The starting design is an 80-residue minibinder that rests its third and fourth helices against the ribosomal silencing factor RsfS from Bacteroidota. All structures and binding effects here are predictions from modelled interfaces, with nothing measured.

Target sequence: MQNKNFIKDVNNDIISKENILKTLYLLKAQEIVSMNMGQLPNSICDFFIIAHGTSSLQVRSIAENLIYELRNHFCYRPHHVEGLQNAEWILIDYGDIVIHLFLESSRRFYDLESLWADTTIEKFDELL

Starting design: SEEERVEEMAKELVKRFKEVPEDDLEKKKEIAKELVEKYGIDDPEVLKFNLIKVAKEYAEENGISFSLISWLKVLKSLLN

The predicted pose of the binder on its target:
Amino acid sequence: MQNKNFIKDVNNDIISKENILKTLYLLKAQEIVSMNMGQLPNSICDFFIIAHGTSSLQVRSIAENLIYELRNHFCYRPHHVEGLQNAEWILIDYGDIVIHLFLESSRRFYDLESLWADTTIEKFDELL
Amino acid sequence: SEEERVEEMAKELVKRFKEVPEDDLEKKKEIAKELVEKYGIDDPEVLKFNLIKVAKEYAEENGISFSLISWLKVLKSLLN
């Protein structure tokens, strides 16, 4: 029948991690990973999704198109967006999922993945 | 209790970050180090999870702008 992940997605305001990952892939975001934050007590969300672009213009374009596509195809609306102006680190908060879009050099510098090394980190598989 | 100290630290963090120019990361780092010492909260797990969760909730409930990016940058500096 349905697995627990599908049931959880329905209960989380119909926000699907897979829909977001696939959209990022189609928008040419690079090195797309997800971190399962919901395994941890007191976490602010269930998943971080992290990806990057090669220029600030590309990063901003990915972020703006992602918000547009998620709104128009899935009716997902962000609770909060920050960092669009300089586009070195853009954060898009959908509640249960928080998306981090980086300029590549900023991604390597802040190394958000190492701060939560205890989480399960999955690399996006473009077969979807 | 530690929970009460975390709550008070989170509230003060949000209020003080609001008063700092958005691009003054060094001042935000100074504030965070001051508050760690004041409230005696230096456990990495508390800083990574409990504090940010309470701060975000407090800011939302009170209509206060609180930059998660700013906190994540400061957190990296606290944990080195």

The binder's helix 3 lies along the target's Leu40, Asn42 and Ile44 and reaches Asp93. Helix 4 crosses the target's Glu82, Trp89 and Leu91 toward Tyr110, and both helices touch its Trp116. Each trial mutates the template, meaning the best design so far.

Trial 1 pairs K56Y with I69N, and the bottom line is far poorer predicted binding. In the template, Lys56 on helix 3 forms a salt bridge with the target's Asp93, while Ile69 on helix 4 lies against its Glu82, Trp89 and Leu91. Tyrosine removes the charge and asparagine shrinks the greasy surface. Either could matter, but the variant cannot be placed reliably.

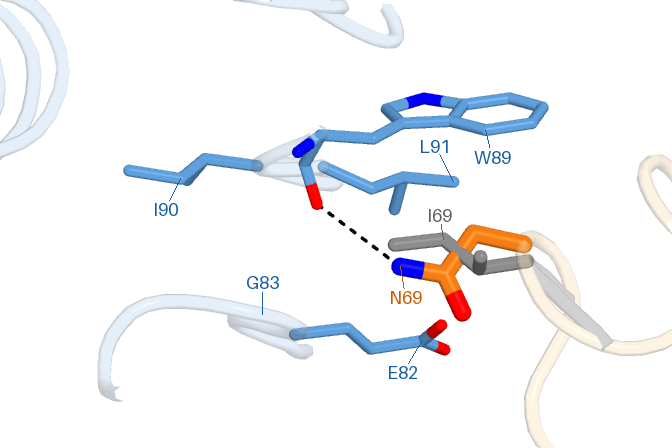
I69N near the target's Glu82, Trp89 and Leu91, with the old side chain gray, the new one orange and target residues blue, as in every close-up. Throughout, dashed lines are the polar contacts of just the one model drawn; a bond that most other predictions lack is treated as absent in the text.

In trial 2, note that L68R with I69K sharply weakens predicted affinity. Both original helix 4 residues cover the target's Leu91. No dependable pose emerges, plausibly because charged groups are costly to bury there.

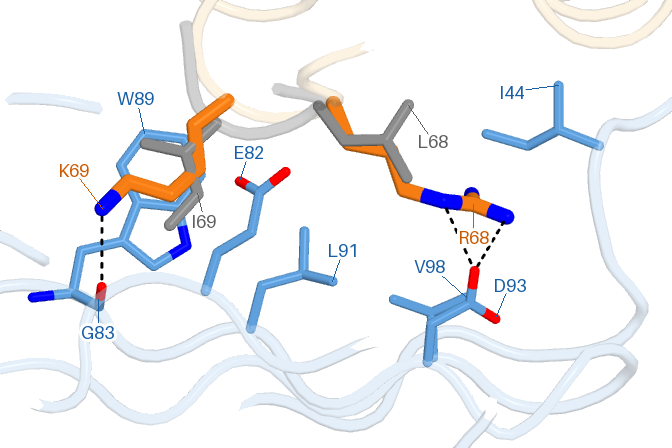
L68R and I69K near the target's Glu82, Trp89, Leu91 and Asp93.

Trial 3 brings E45H and K73Y, and the consequence is greatly weakened binding in the model. Histidine removes a like-charge pairing between Glu45 and the target's Asp118, while tyrosine replaces a flexible lysine lying against its Trp89 and Tyr110. The ring may fit badly, though the pose is too uncertain to tell.

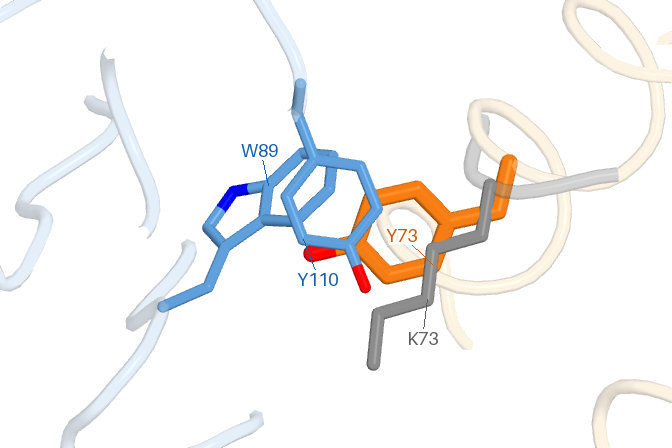
K73Y by the target's Trp89 and Tyr110, with the variant laid onto the template's pose.

My read on trial 4, K48Y with K56Y, is probably a large loss in predicted affinity. On helix 3, Tyr48 keeps Lys48's contact with the target's Trp116 and reaches its Phe48, but drops the hydrogen bond to its Leu115 backbone. Tyr56 gives up the salt bridge and only grazes the target's His80. Extra aromatic surface seems a poor trade for these polar links.

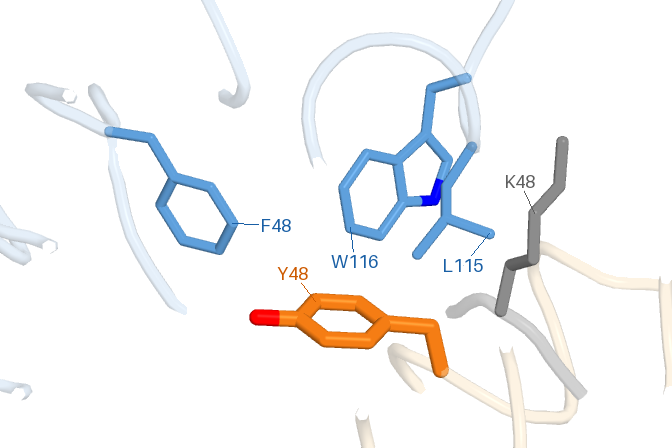
K48Y beside the target's Phe48, Leu115 and Trp116.

In trial 5, K48E with K53G is predicted to weaken binding. Glu48 still touches the target's Trp116, but its side chain cannot donate a hydrogen bond to Leu115. Glycine strips away the side chain that lay across the target's Asn42 and Ile44, and may also loosen helix 3.

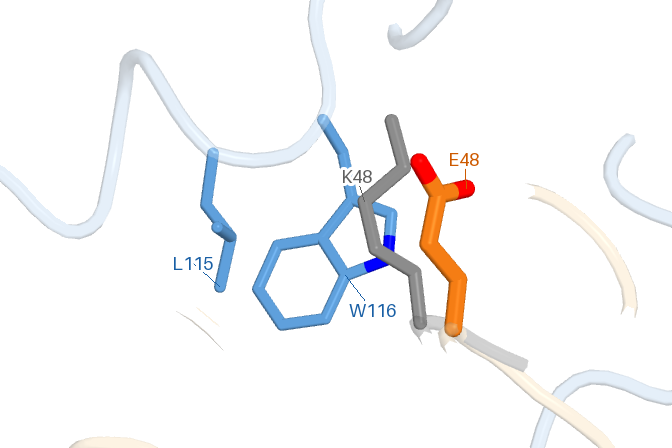
K48E beside the target's Leu115 and Trp116.

For trial 6, L68R with I69L, the bottom line is much poorer predicted binding. The pose is unresolved even though position 69 stays hydrophobic. That casts suspicion on arginine beside the target's Leu91, without clearing the change in shape at 69.

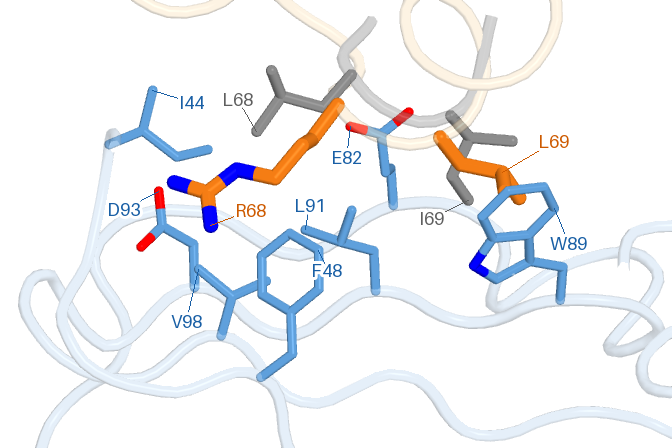
I69L and L68R near the target's Glu82, Trp89 and Leu91, with the variant laid onto the template's pose.

Trial 7 combines N50L and K73R, which weakens predicted affinity severely. Leucine cannot make Asn50's side-chain hydrogen bond from helix 3 to the target's Asn42, and arginine brings a broader charged tip to its Trp89 and Tyr110. With no trustworthy placement, the cause stays open.

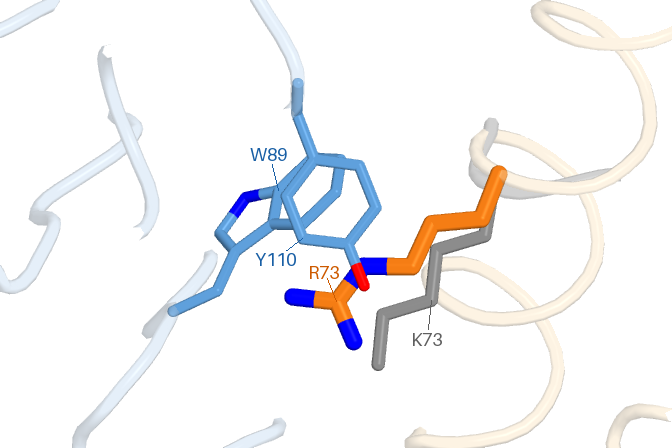
K73R by the target's Trp89 and Tyr110, with the variant laid onto the template's pose.

In trial 8, the predicted consequence of F49Y with F66H is heavily weakened binding. Phe49 on helix 3 touches the target's Leu40, Asn42 and Trp116, whereas Phe66, in a loop, only brushes its Glu82. Both rings become more polar and the pose becomes uncertain, for reasons the contacts don't reveal.

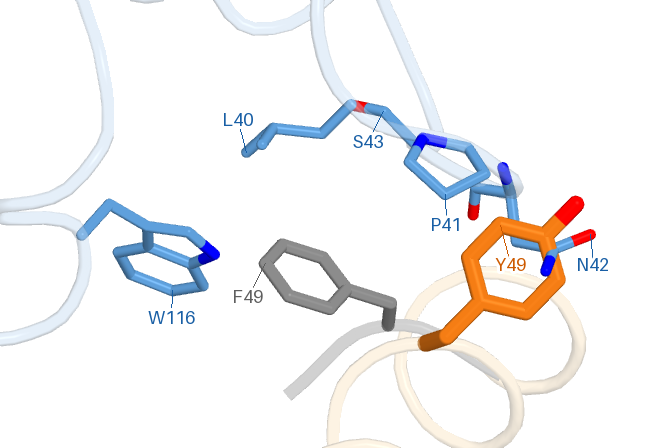
F49Y near the target's Leu40, Asn42 and Trp116, with the variant laid onto the template's pose.

Trial 9 is I69T with L75N, which I read as a probable loss in modelled affinity. Thr69 retains isoleucine's partners and adds a hydrogen bond to the target's Glu82, but offers less nonpolar surface. Farther along helix 4, Asn75 loses leucine's contact with the target's Trp116. The new bond apparently does not compensate.

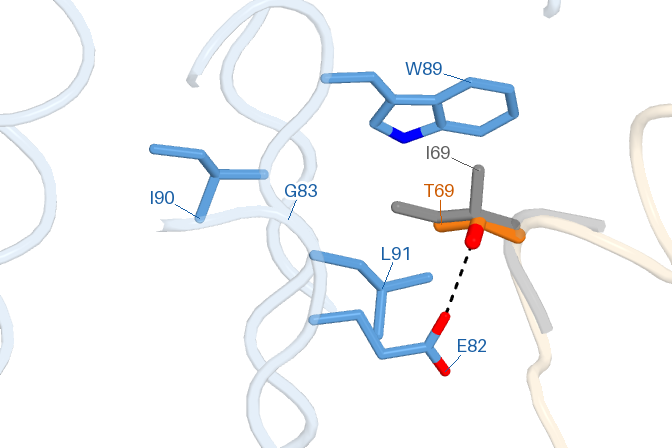
I69T against the target's Glu82, Trp89 and Leu91.

In trial 10, the computation leaves binding about unchanged for I69Q with K73M. Gln69 keeps isoleucine's contacts and hydrogen-bonds to the backbone of the target's Trp89. Met73 lies against its Trp89 and Tyr110 as lysine did, suggesting that a slender chain matters more here than charge. The binder's Lys48 loses its hydrogen bond, so gains and losses may cancel.

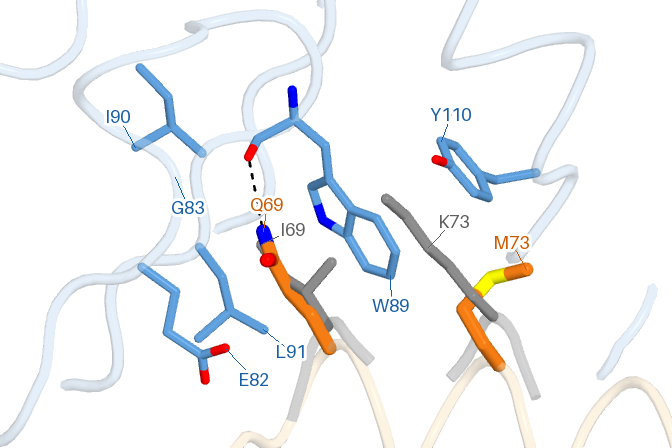
I69Q and K73M among the target's Glu82, Trp89, Leu91 and Tyr110.

The bottom line on trial 11, F49D with K76H, is far poorer predicted binding. The binder shifts into a different pose, where Asp49 makes none of phenylalanine's contacts. On helix 4, Lys76 touched the target's Tyr110 and bonded to its backbone, but His76 sits by its Glu82 and Trp89. A negative charge may be unwelcome at 49.

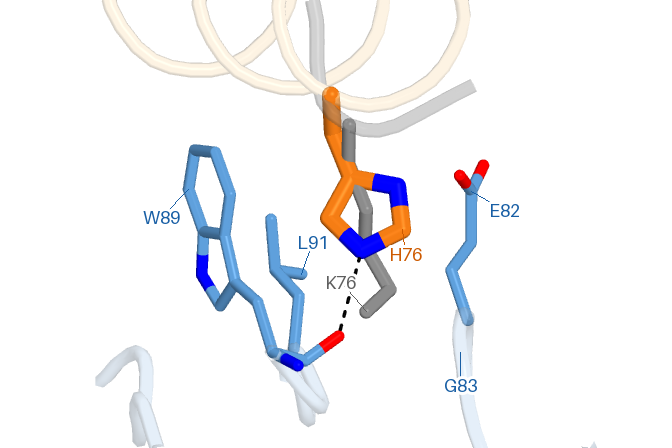
K76H near the target's Glu82 and Trp89, with the old binder laid onto the new pose.

In trial 12, note that K48V with K56I greatly weakens predicted affinity. Val48 still touches the target's Trp116, but the links to its Leu115 backbone and Asp93 are gone, and Ile56 has no lasting partner. New contacts elsewhere do not rescue it, which again points to the value of these lysines.

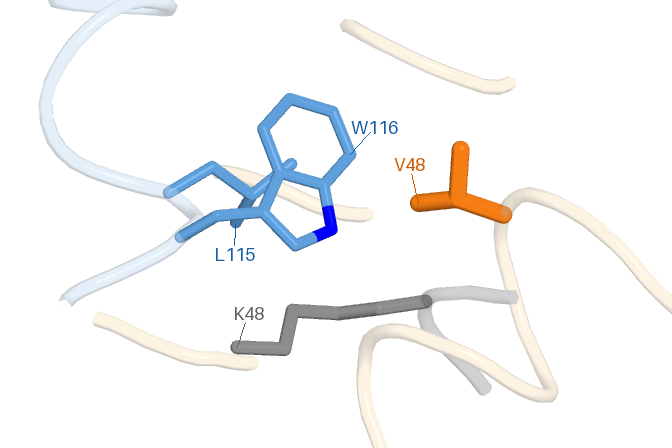
K48V beside the target's Leu115 and Trp116.

Trial 13 joins S67G to K73R, with much weakened binding as the predicted consequence. Arg73 keeps lysine's contacts and adds a hydrogen bond to the target's Tyr110. Gly67, in the loop before helix 4, loses serine's hydrogen bond to the target's Glu82 and adds flexibility. That is a plausible cause, although arginine has now appeared in both this setback and trial 7.

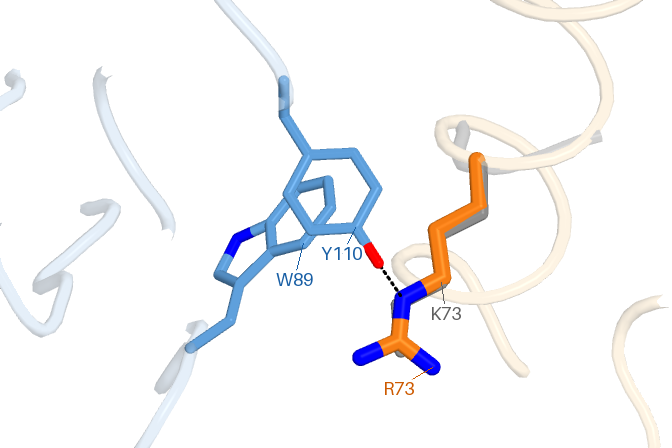
K73R against the target's Trp89 and Tyr110.

My read on trial 14, F49W with L72F, is probably a gain in predicted affinity. Trp49 keeps phenylalanine's partners and adds the target's Met37 and Ser43. On helix 4, Leu72 touched the target's Trp89 and Trp116, and Phe72 also reaches its Phe48, Leu91, His100 and Leu112. The ring appears to fill a largely hydrophobic hollow, though either mutation could supply the gain. This variant becomes the template.

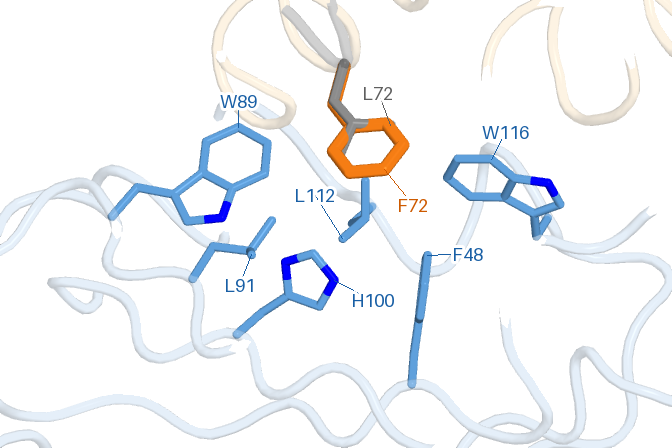
L72F among the target's Phe48, Trp89, Leu91, His100, Leu112 and Trp116.

In trial 15, K15E with K18G is predicted to leave binding essentially as it was. Both positions lie on helix 1 and make no lasting target contact before or after, which probably explains the indifference. Neither mutation is kept.

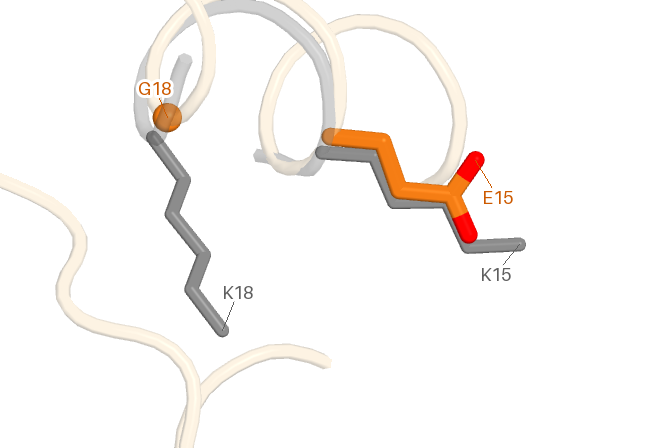
K15E and K18G, with no target residue close enough to draw.

For trial 16, L25F with I69T, the bottom line is poorer predicted binding. Position 25, on helix 2, stays off the interface. Thr69 again adds a hydrogen bond to the target's Glu82, but the binder's Phe72 loses touch with the target's Leu91. Threonine may be too small to support this patch.

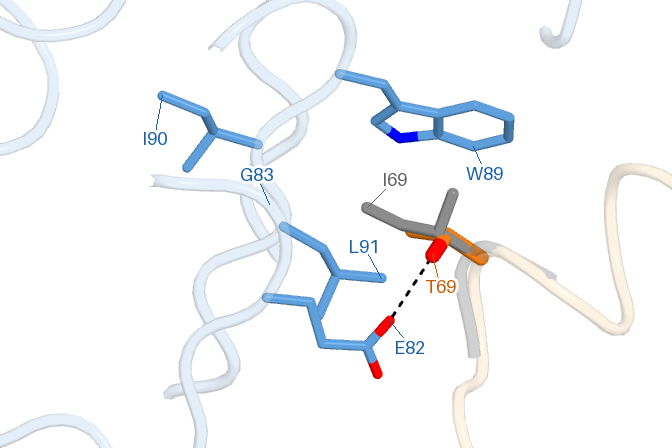
I69T near the target's Glu82, Trp89 and Leu91.

Trial 17 pairs L25Y with N50D, which weakens predicted affinity. Tyr25 makes no target contact, and Asp50 preserves asparagine's hydrogen bond to the target's Asn42. Helix 4, however, loses contacts with the target's Phe48, Tyr110 and Trp116. The local contacts don't explain that loosening.

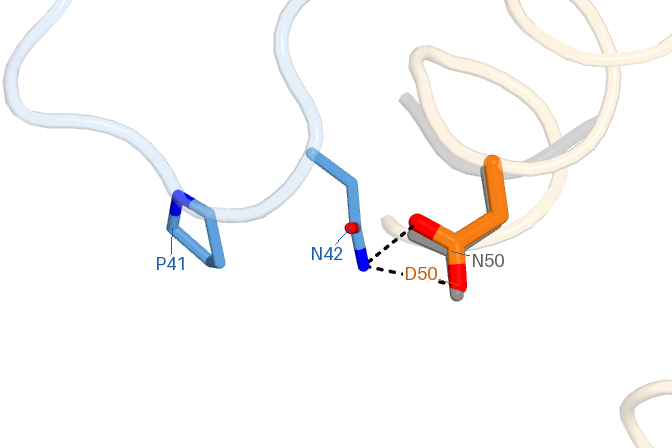
N50D beside the target's Pro41 and Asn42.

In trial 18, the predicted consequence of L68I with K76H is roughly preserved binding. Ile68 covers the target's Leu91 as leucine did. His76 keeps the contact with the target's Tyr110, and adds contact with its Phe109 and a bond to that residue's backbone. Histidine thus seems tolerable here, making F49D the likelier problem in trial 11. The template stands.

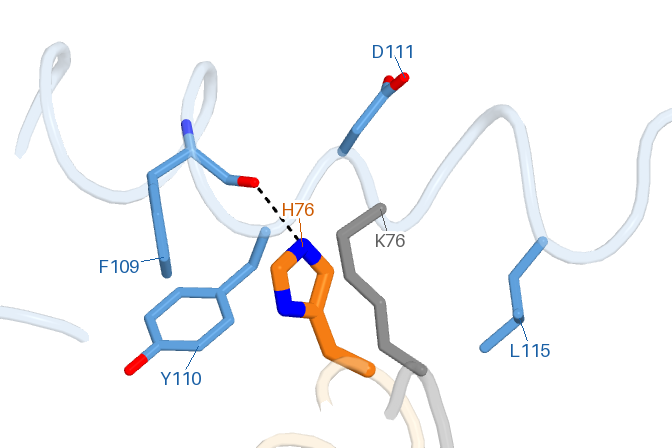
K76H beside the target's Phe109 and Tyr110.

Trial 19 is W49N with I52L, and I read it as probably a large gain in predicted affinity. Asn49 gives up tryptophan's broad coverage, keeping the target's Asn42 and hydrogen-bonding to its Trp116. Leu52 touches the target's Ile44 as isoleucine did. The binder's Lys56 now reaches Ile44 too and Lys48 settles against the target's Leu115, although Asn50 loses its hydrogen bond. A small neutral amide and a reshaped neighbour may seat helix 3 better, but their shares cannot be separated. Both are kept.

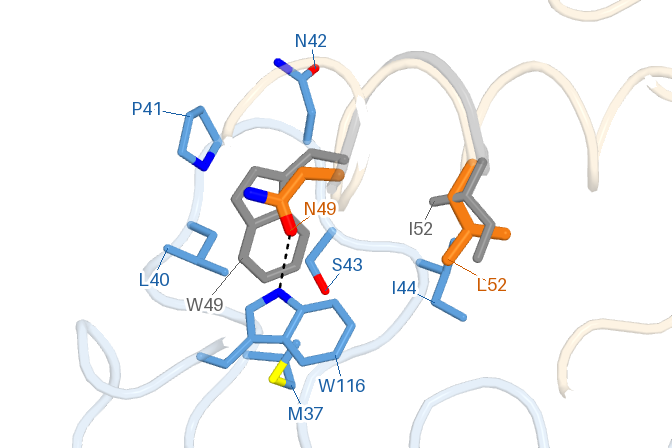
W49N and I52L near the target's Asn42, Ile44 and Trp116.

That variant is the overall best, carrying F49N, I52L and L72F relative to the start. It is predicted to bind far better, with a confidently modelled interface.

Final design: SEEERVEEMAKELVKRFKEVPEDDLEKKKEIAKELVEKYGIDDPEVLKNNLLKVAKEYAEENGISFSLISWFKVLKSLLN

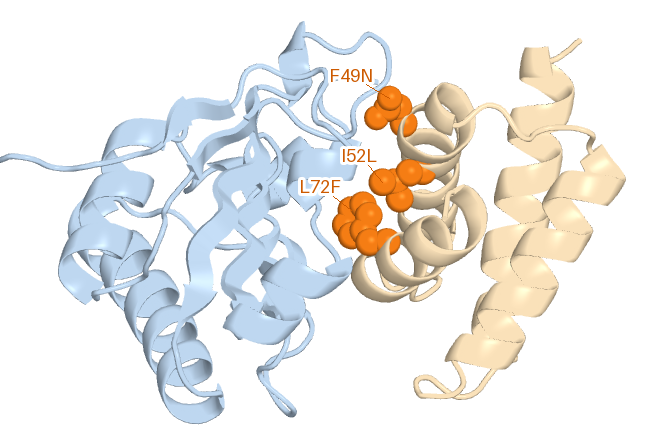
The final complex, with the target pale blue, the binder pale orange and side chains that differ from the start as orange spheres.

For this target, the predictions favor a hydrophobic centre with well-placed polar links around it, though paired mutations make each preference an inference. The centre is Phe72 among the target's Phe48, Trp89, Leu91 and Trp116, supported by leucine or isoleucine at binder position 68 and isoleucine, or perhaps glutamine, at 69. Position 73 suits slender lysine or methionine, and 76 accepts lysine or histidine.

On helix 3, the predictions favor Asn49 bonding to the target's Trp116, Leu52 and Lys53 against its Ile44, Lys48 reaching its Leu115 backbone and Lys56 pairing with its Asp93. Ser67 is worth keeping for the target's Glu82. They argue against positive charge at binder positions 68 and 69, threonine at 69, aspartate at 49, bulky tips at 73, and glycine in place of a contacting side chain.